# Mutating a minibinder against a coral AAA+ ATPase domain

The target was an AAA+ ATPase domain-containing protein from stony corals (Scleractinia), possibly just one domain of a longer chain. Its binding site spanned helices and neighbouring loops.

Target sequence: MFKCVEPGFSFKSPSNILIVGPTSCGKTTFLHHLLSENLDLFDERPPRVHYCYGSWQNKFDDMQRHGIEFFKGVPTHDDLTTWFGDKRGGILVLDDLMSEGGYDREILNLFTQYSHHMNVTVCYLCQDMFPQGKYAKTISWNTQYIIAFKNPRDKVALRTLLLQIYPTKWLPVMDIYNACTDRPYGYLLFDVHPASRDSTRLLSHLLRHEGCVRCYREK

Starting minibinder, 65 residues long: GLKWRFVKVLKLDEEELEEFLRKNGLKKEPVNPRTLVNADIGEYRIVVVWDKDEGAYYAYIFKRN

Computed backbone of the complex, before any changes:
Amino acid sequence: MFKCVEPGFSFKSPSNILIVGPTSCGKTTFLHHLLSENLDLFDERPPRVHYCYGSWQNKFDDMQRHGIEFFKGVPTHDDLTTWFGDKRGGILVLDDLMSEGGYDREILNLFTQYSHHMNVTVCYLCQDMFPQGKYAKTISWNTQYIIAFKNPRDKVALRTLLLQIYPTKWLPVMDIYNACTDRPYGYLLFDVHPASRDSTRLLSHLLRHEGCVRCYREK
Amino acid sequence: GLKWRFVKVLKLDEEELEEFLRKNGLKKEPVNPRTLVNADIGEYRIVVVWDKDEGAYYAYIFKRN
Repeated sequence: MFKCVEPGFSFKSPSNILIVGPTSCGKTTFLHHLLSENLDLFDERPPRVHYCYGSWQNKFDDMQRHGIEFFKGVPTHDDLTTWFGDKRGGILVLDDLMSEGGYDREILNLFTQYSHHMNVTVCYLCQDMFPQGKYAKTISWNTQYIIAFKNPRDKVALRTLLLQIYPTKWLPVMDIYNACTDRPYGYLLFDVHPASRDSTRLLSHLLRHEGCVRCYREK
Repeated sequence: GLKWRFVKVLKLDEEELEEFLRKNGLKKEPVNPRTLVNADIGEYRIVVVWDKDEGAYYAYIFKRN
């Protein structure tokens, strides 16, 4: 049903990237590698990274030494204007900032506007693939890349994602996902960017230390 | 982005599945050994799968974005 090829890959900038999985699944480790050593994976190298977090983690010390700018909490409109107002673009990371009312309608509109107007790629990290929240639906609508880590507690959420994209072929895609996530800190990328070809939507091994990028193409 | 929004999922035994299908005017029309229903009804998509590990059916309901 599917075969593995090695076509190369770049994130199309700007874009919205959803990174999903439970605590300690590898999300922060992936971002550490991506933002510290793999910024050329983006089709236009981002000139800056602003990382918004809830609680400080030890990995942030090394990421900070690589020039990543950390900010505690949800940024305001003024914060975003300060960071990206020159329109040179960059990456905005929102690391599991889940709370009641964690995102205002205004902030979510800015993500959508900033992605197109300010050349800002937004990486949203969360534990649940279908999170509760006022604007979770709008985030899902505007996402171009979904990076799904292993989630042993919630088979239903993974199956939901697979059925949304592959309603008839979800079983072989499940096998691919299981194989990819059985690696330590393994993941599978779902490329749902509208400009991407249907045959190149499933990818793994994105980071340089993982070898060549793998794409799982329908036969 | 995604063309379908997740609405809910129901875990069903055989009797519950037959009632669900009857109430929604659906029939088993397998597209593969584990996917028994894949049907669009109005702006909804209904997918019913068999989970052999749990011995249960799951009915997934999506709405068109």

All structures and binding effects described here were computed, not measured. Each mutant was compared with the parent sequence, meaning the best design up to that point.

## p.Asp51Glu and p.Asp53Tyr

Binder Asp51, on strand 3, formed salt bridges with target Lys155 and Arg159, while Asp53 in the following loop grazed Lys155. With p.Asp51Glu and p.Asp53Tyr made, binding was predicted to be poorer.

The mutant had no reliable bound pose and was dropped. Glutamate kept the charge, so its extra length may have upset the salt bridges, though replacing the neighbouring acid with a bulky ring could also have been responsible.

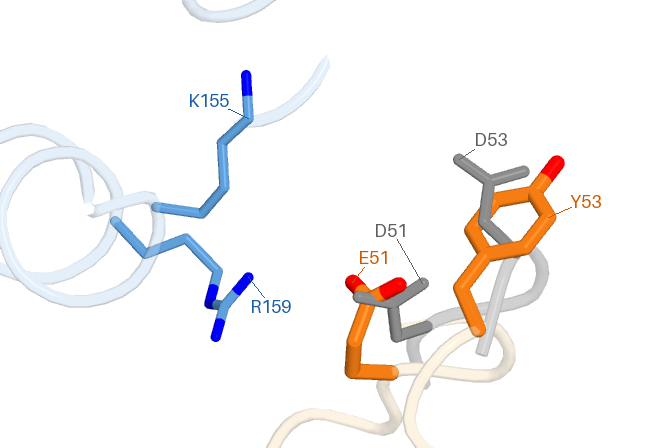
The p.Asp51Glu and p.Asp53Tyr mutations near target Lys155 and Arg159, with old side chains in gray, new ones in orange and target residues in blue. In every panel, a dashed line is a polar contact in that particular model; the text goes by what most predictions agree on, which may be fewer bonds.

## p.Gly1His

The binder's N-terminal Gly1 brushed target Trp141, Thr143 and Val192. With p.Gly1His, the modelled association seemed to hold.

His1 rested against target Pro194 and made a backbone-to-backbone hydrogen bond with Val192. Contacts at a mobile chain end may have been worth little, and the parent sequence stayed.

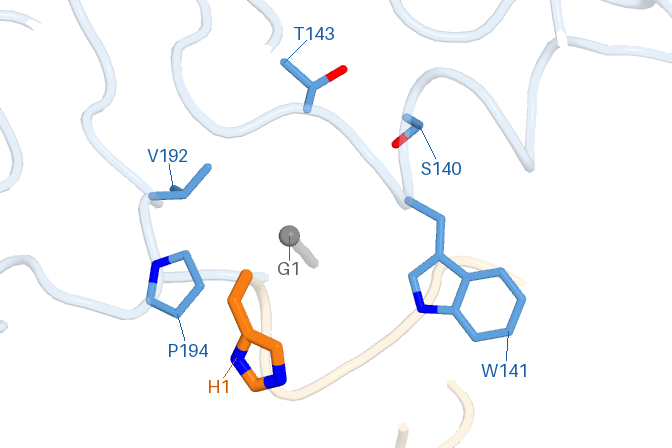
The p.Gly1His mutation beside target Trp141, Val192 and Pro194.

## p.Leu2His and p.Tyr60Val

Binder Leu2 packed against target Gln164 and Ile165. Tyr60, on binder strand 4, lay across target Val156, Arg159, Thr160 and Leu163 and hydrogen-bonded to Arg159. Carrying p.Leu2His and p.Tyr60Val, the design was predicted to be a weaker binder than the parent sequence.

It could not be placed with confidence and was set aside. Valine lacked tyrosine's reach and hydroxyl, a plausible cause, but the more polar residue at position 2 may have contributed.

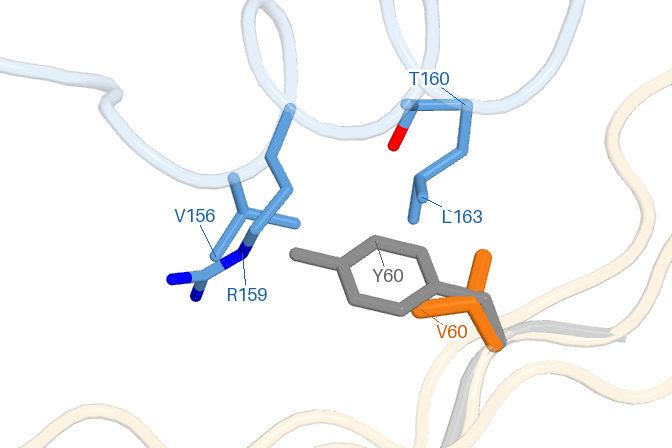
The p.Tyr60Val mutation, laid onto the earlier design's pose, with target Val156, Arg159, Thr160 and Leu163.

## p.Asn32Asp and p.Val47Ile

Asn32, in a binder loop, skimmed target Thr168, Trp170 and Leu171, and Val47 on strand 3 touched target Leu163. Given p.Asn32Asp and p.Val47Ile, the binder was expected to bind better.

Asp32 settled against target Leu171, Ile47 reached Pro167 as well as Leu163, and binder Arg34 gained contact with target Trp170. The larger isoleucine may have filled spare hydrophobic space, although neither mutation was tested alone. Both were carried forward.

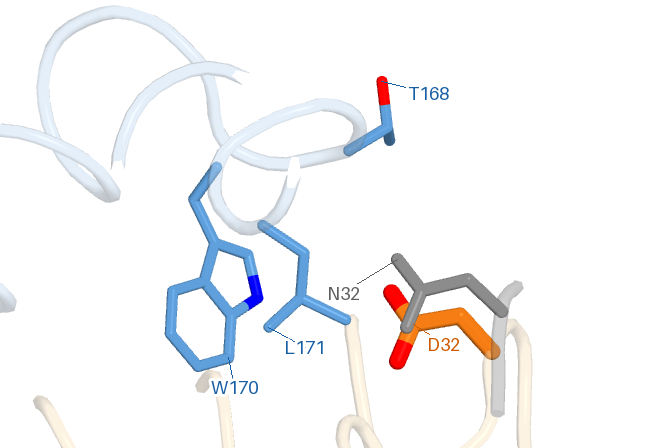
The p.Asn32Asp mutation near target Thr168, Trp170 and Leu171.

## p.Gly1Glu and p.Leu2Pro

In the new parent sequence, Gly1 lightly touched target Trp141, Val192 and Pro194, while Leu2 leaned on target Gln164 and Val192. After p.Gly1Glu and p.Leu2Pro, predicted binding was comparable.

Glu1 made only glancing contact, and Pro2 packed against target Trp141. Binder Asn38 gained a hydrogen bond to the backbone of target Pro167, while binder Phe62 lost contact with Thr160. Gains and losses may have cancelled, and neither mutation was kept.

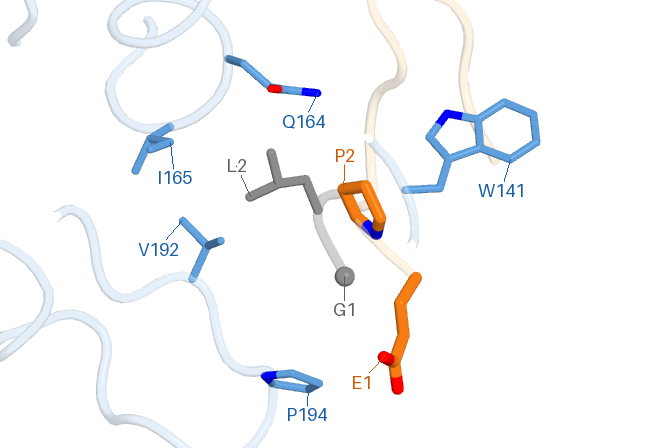
The p.Gly1Glu and p.Leu2Pro mutations among target Trp141, Gln164, Val192 and Pro194.

## p.Gly1Leu, p.Thr35Tyr and p.Tyr60Leu

The binder's loop residue Thr35 hydrogen-bonded to target Trp170, its Tyr60 covered the target helix around Arg159, and its Gly1 made little contact. With p.Gly1Leu, p.Thr35Tyr and p.Tyr60Leu, the computed association deteriorated sharply.

No convincing pose emerged, and the mutant was discarded. A second setback involving an aliphatic residue at position 60 suggested that the tyrosine mattered, though a large ring at position 35 might also have crowded Trp170.

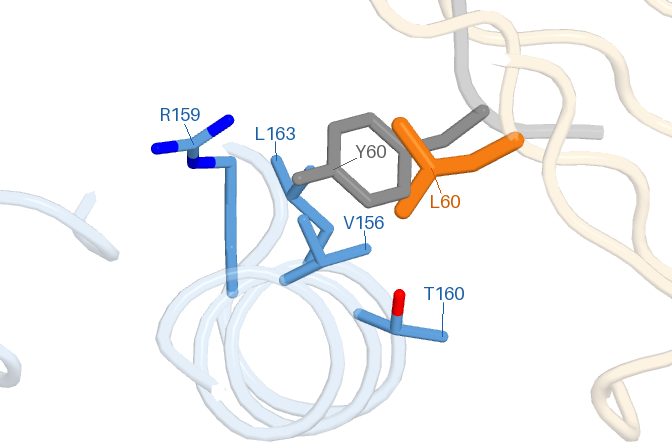
The p.Tyr60Leu mutation facing target Val156, Arg159, Thr160 and Leu163.

## p.Gly1Met, p.Arg34Tyr and p.Arg64Lys

Binder Arg34 reached from a loop to target Trp170 and Leu171. Gly1 sat at the fringe of the interface, and Arg64 on strand 4 had no lasting target contact. Carrying p.Gly1Met, p.Arg34Tyr and p.Arg64Lys, the mutant was predicted to bind much like the parent sequence.

Met1 touched target Pro194, and Tyr34 retained the contact with Leu171 but not Trp170. The ring perhaps stood in for arginine's hydrocarbon stem. None of these mutations was adopted.

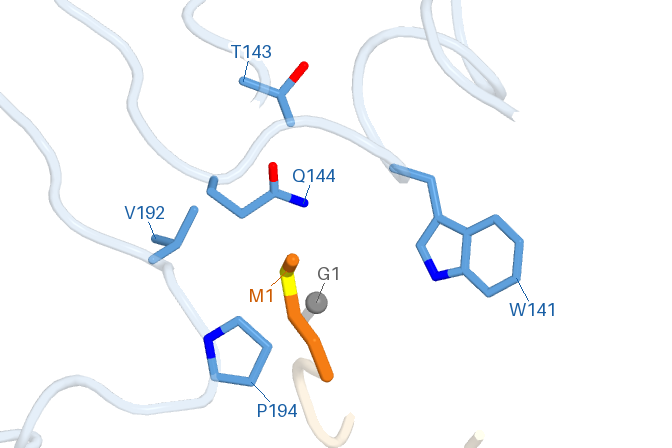
The p.Gly1Met mutation near target Trp141, Val192 and Pro194.

## p.Val9Leu, p.Asn38Ala and p.Asp51Arg

On the binder's strands, Val9 touched target Val156, Asn38 grazed target Pro167 and Thr168, and Asp51 paired with target Lys155 and Arg159. Given p.Val9Leu, p.Asn38Ala and p.Asp51Arg, the binder was expected to bind far worse.

The mutant lacked a dependable pose and went no further. Placing a positive charge beside two basic target residues was the likeliest problem, although the other mutations could not be cleared.

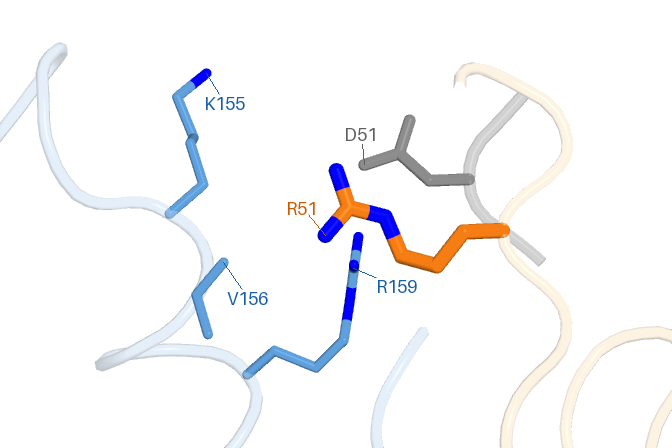
The p.Asp51Arg mutation beside target Lys155, Val156 and Arg159.

## p.Arg34Ile, p.Asn38Phe and p.Tyr58Gln

Tyr58 on binder strand 4 rested on target Val156. Binder Arg34 contacted target Trp170 and Leu171, while Asn38 only just reached Pro167 and Thr168. With p.Arg34Ile, p.Asn38Phe and p.Tyr58Gln made, predicted binding was poorer.

Ile34 kept only Leu171, Phe38 packed against Pro167 and Thr168, and Gln58 hydrogen-bonded to target Arg159. Val156, however, lost its packing with both binder position 58 and Val9. Uncovering that hydrophobic spot may have outweighed the gains, and the parent sequence stood.

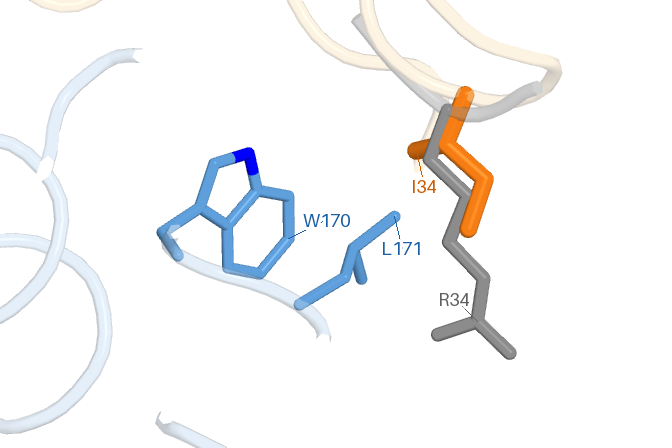
The p.Arg34Ile mutation next to target Trp170 and Leu171.

## p.Gly1Met

Binder Gly1 still hovered by target Trp141, Val192 and Pro194. With p.Gly1Met alone, the modelled association seemed unchanged.

Methionine touched the same residues just as lightly, apparently finding no pocket to fill. It was not retained in this round.

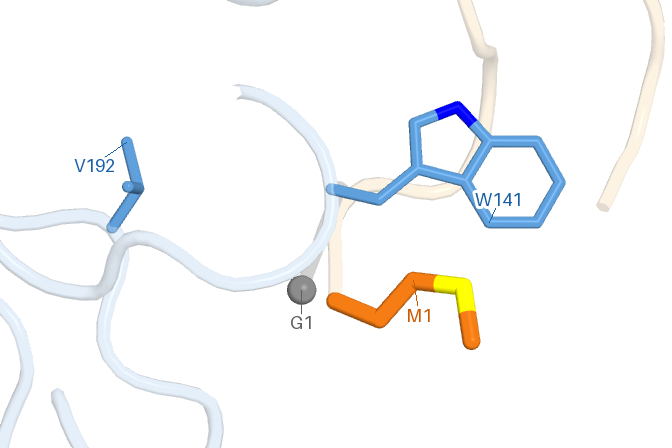
The p.Gly1Met mutation with target Trp141 and Val192.

## p.Asn38Ile

Asn38, on binder strand 2, offered a polar amide that scarcely met target Pro167 and Thr168. Carrying p.Asn38Ile, the design was predicted to be a stronger binder than the parent sequence.

Ile38 packed against both loop residues, and binder Val31 joined it at Thr168. Elsewhere, binder Gly1 gained a backbone hydrogen bond to target Val192, while Val9 left target Val156. A compact nonpolar side chain probably suited the proline ring and threonine methyl group. Phenylalanine had reached the same patch, but its companion mutations obscured its own effect. Ile38 entered the parent sequence.

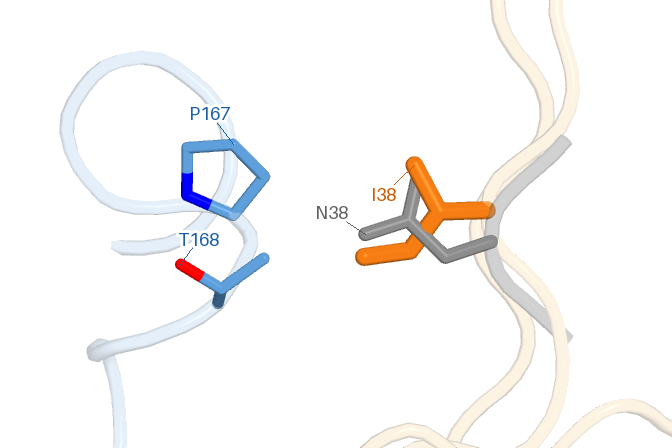
The p.Asn38Ile mutation against target Pro167 and Thr168.

## p.Val7Ile, p.Asp53Glu and p.Ala59Val

Binder Asp53 now formed a salt bridge with target Lys155, whereas Val7 and Ala59, on strands 1 and 4, had no persistent target contacts. Given p.Val7Ile, p.Asp53Glu and p.Ala59Val, the binder was expected to bind no differently.

None of the new side chains engaged the target steadily, suggesting that this loop's salt bridge was dispensable. The mutations were left behind.

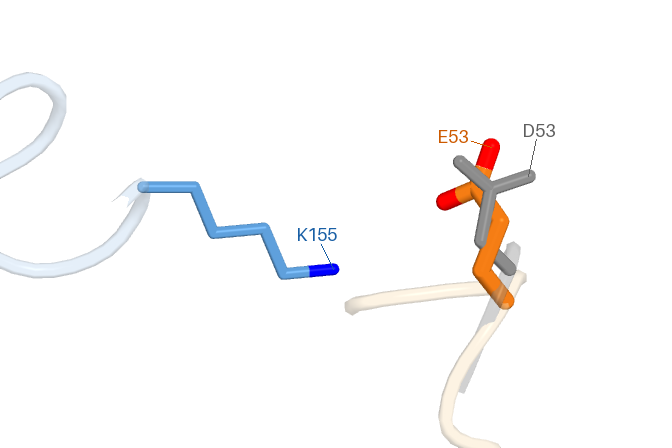
The p.Asp53Glu mutation near target Lys155.

## p.Asp53Glu and p.Asn65Gln

The binder's C-terminal Asn65 lay against target Trp141, and its Asp53 paired with target Lys155. After p.Asp53Glu and p.Asn65Gln, computed binding was comparable.

Each side chain grew by a methylene and kept its partner, probably because these peripheral positions could absorb extra length. The parent sequence was retained.

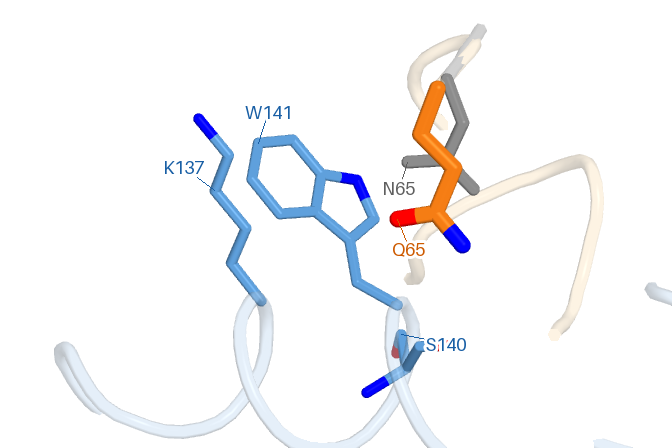
The p.Asn65Gln mutation beside target Lys137, Ser140 and Trp141.

## p.Trp4Lys and p.Phe62Tyr

Trp4, on binder strand 1, hydrogen-bonded through its backbone to target Gln164. Phe62 on strand 4 nestled against target Thr160, Leu163 and Gln164. With p.Trp4Lys and p.Phe62Tyr, the predicted association deteriorated greatly.

Lys4 preserved the backbone bond, while Tyr62 still touched Leu163 and Gln164 and hydrogen-bonded to the backbone of Thr160. These contacts did not explain so large a drop. Tryptophan may have supported the binder's fold, or the new hydroxyl may have been costly to bury. The mutant was rejected.

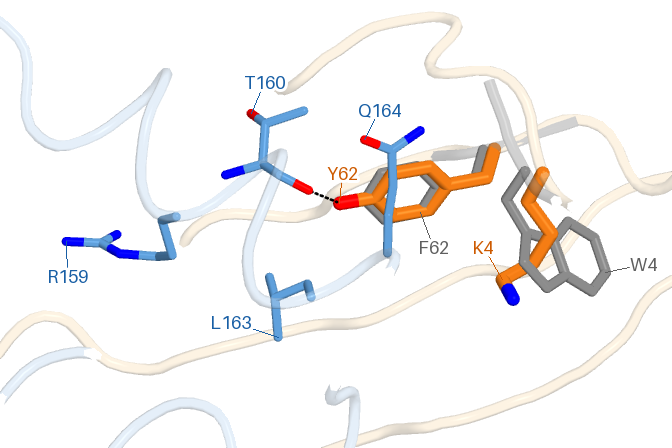
The p.Trp4Lys and p.Phe62Tyr mutations with target Arg159, Thr160, Leu163 and Gln164.

## p.Gly1Met, p.Asp13Asn and p.Glu43Lys

Binder Gly1 shared a backbone hydrogen bond with target Val192, while the binder's loop residues Asp13 and Glu43 had no stable target contacts. Carrying p.Gly1Met, p.Asp13Asn and p.Glu43Lys, the mutant was predicted to bind more strongly than the parent sequence.

Met1 lost the hydrogen bond and merely brushed the target, and Asn13 and Lys43 found no steady partners, leaving the gain unexplained by contacts. Methionine alone had been neutral earlier, so the shift toward positive charge may have mattered. All three mutations were kept.

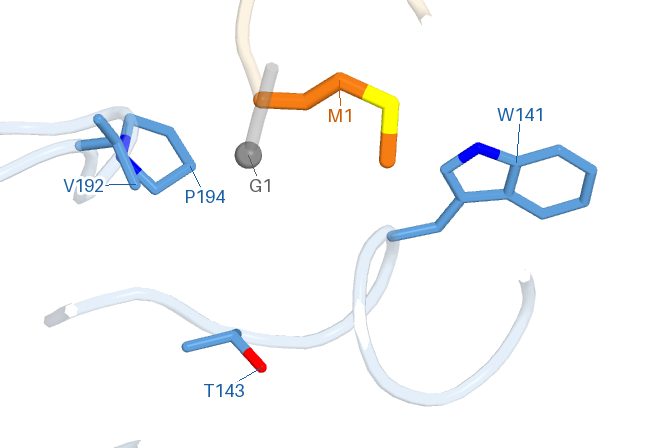
The p.Gly1Met mutation among target Trp141, Thr143, Val192 and Pro194.

## The resulting design and the target's preferences

The best design combined p.Gly1Met, p.Asp13Asn, p.Asn32Asp, p.Asn38Ile, p.Glu43Lys and p.Val47Ile. It was predicted to bind far better than the starting minibinder, with a confidently modelled interface.

Final sequence: MLKWRFVKVLKLNEEELEEFLRKNGLKKEPVDPRTLVIADIGKYRIIVVWDKDEGAYYAYIFKRN

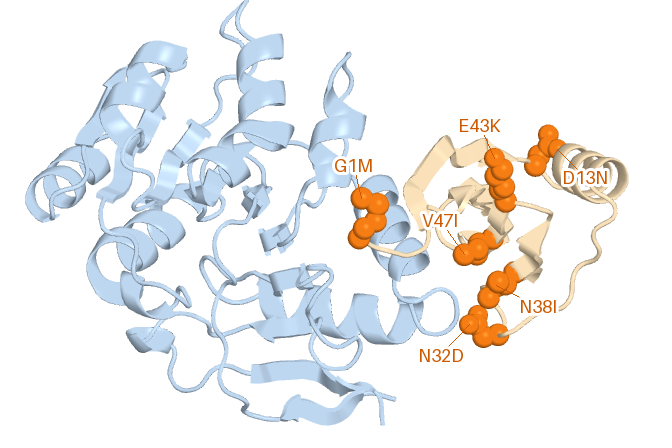
The whole final complex, with the target in pale blue, the binder in pale orange and side chains that differ from the start as orange spheres.

The predictions favored a binder sheet laying aromatic Tyr58, Tyr60 and Phe62 across target Val156, Arg159, Thr160 and Leu163, with a short acid, Asp51, facing Lys155 and Arg159. They also favored branched hydrophobic residues near target Pro167, most clearly binder Ile38 and possibly Ile47. Binder Val49 and Thr35 met target Trp170, while the binder's termini tolerated varied side chains.

The changes to avoid, all inferred from combined mutations, were lengthening or reversing the charge of binder Asp51, removing the ring from Tyr58 or Tyr60, enlarging Thr35, and making p.Trp4Lys together with p.Phe62Tyr. Overall, the predictions favored keeping the aromatic centre and its flanking aspartate intact while extending nonpolar contact onto the target's Pro167 and Thr168.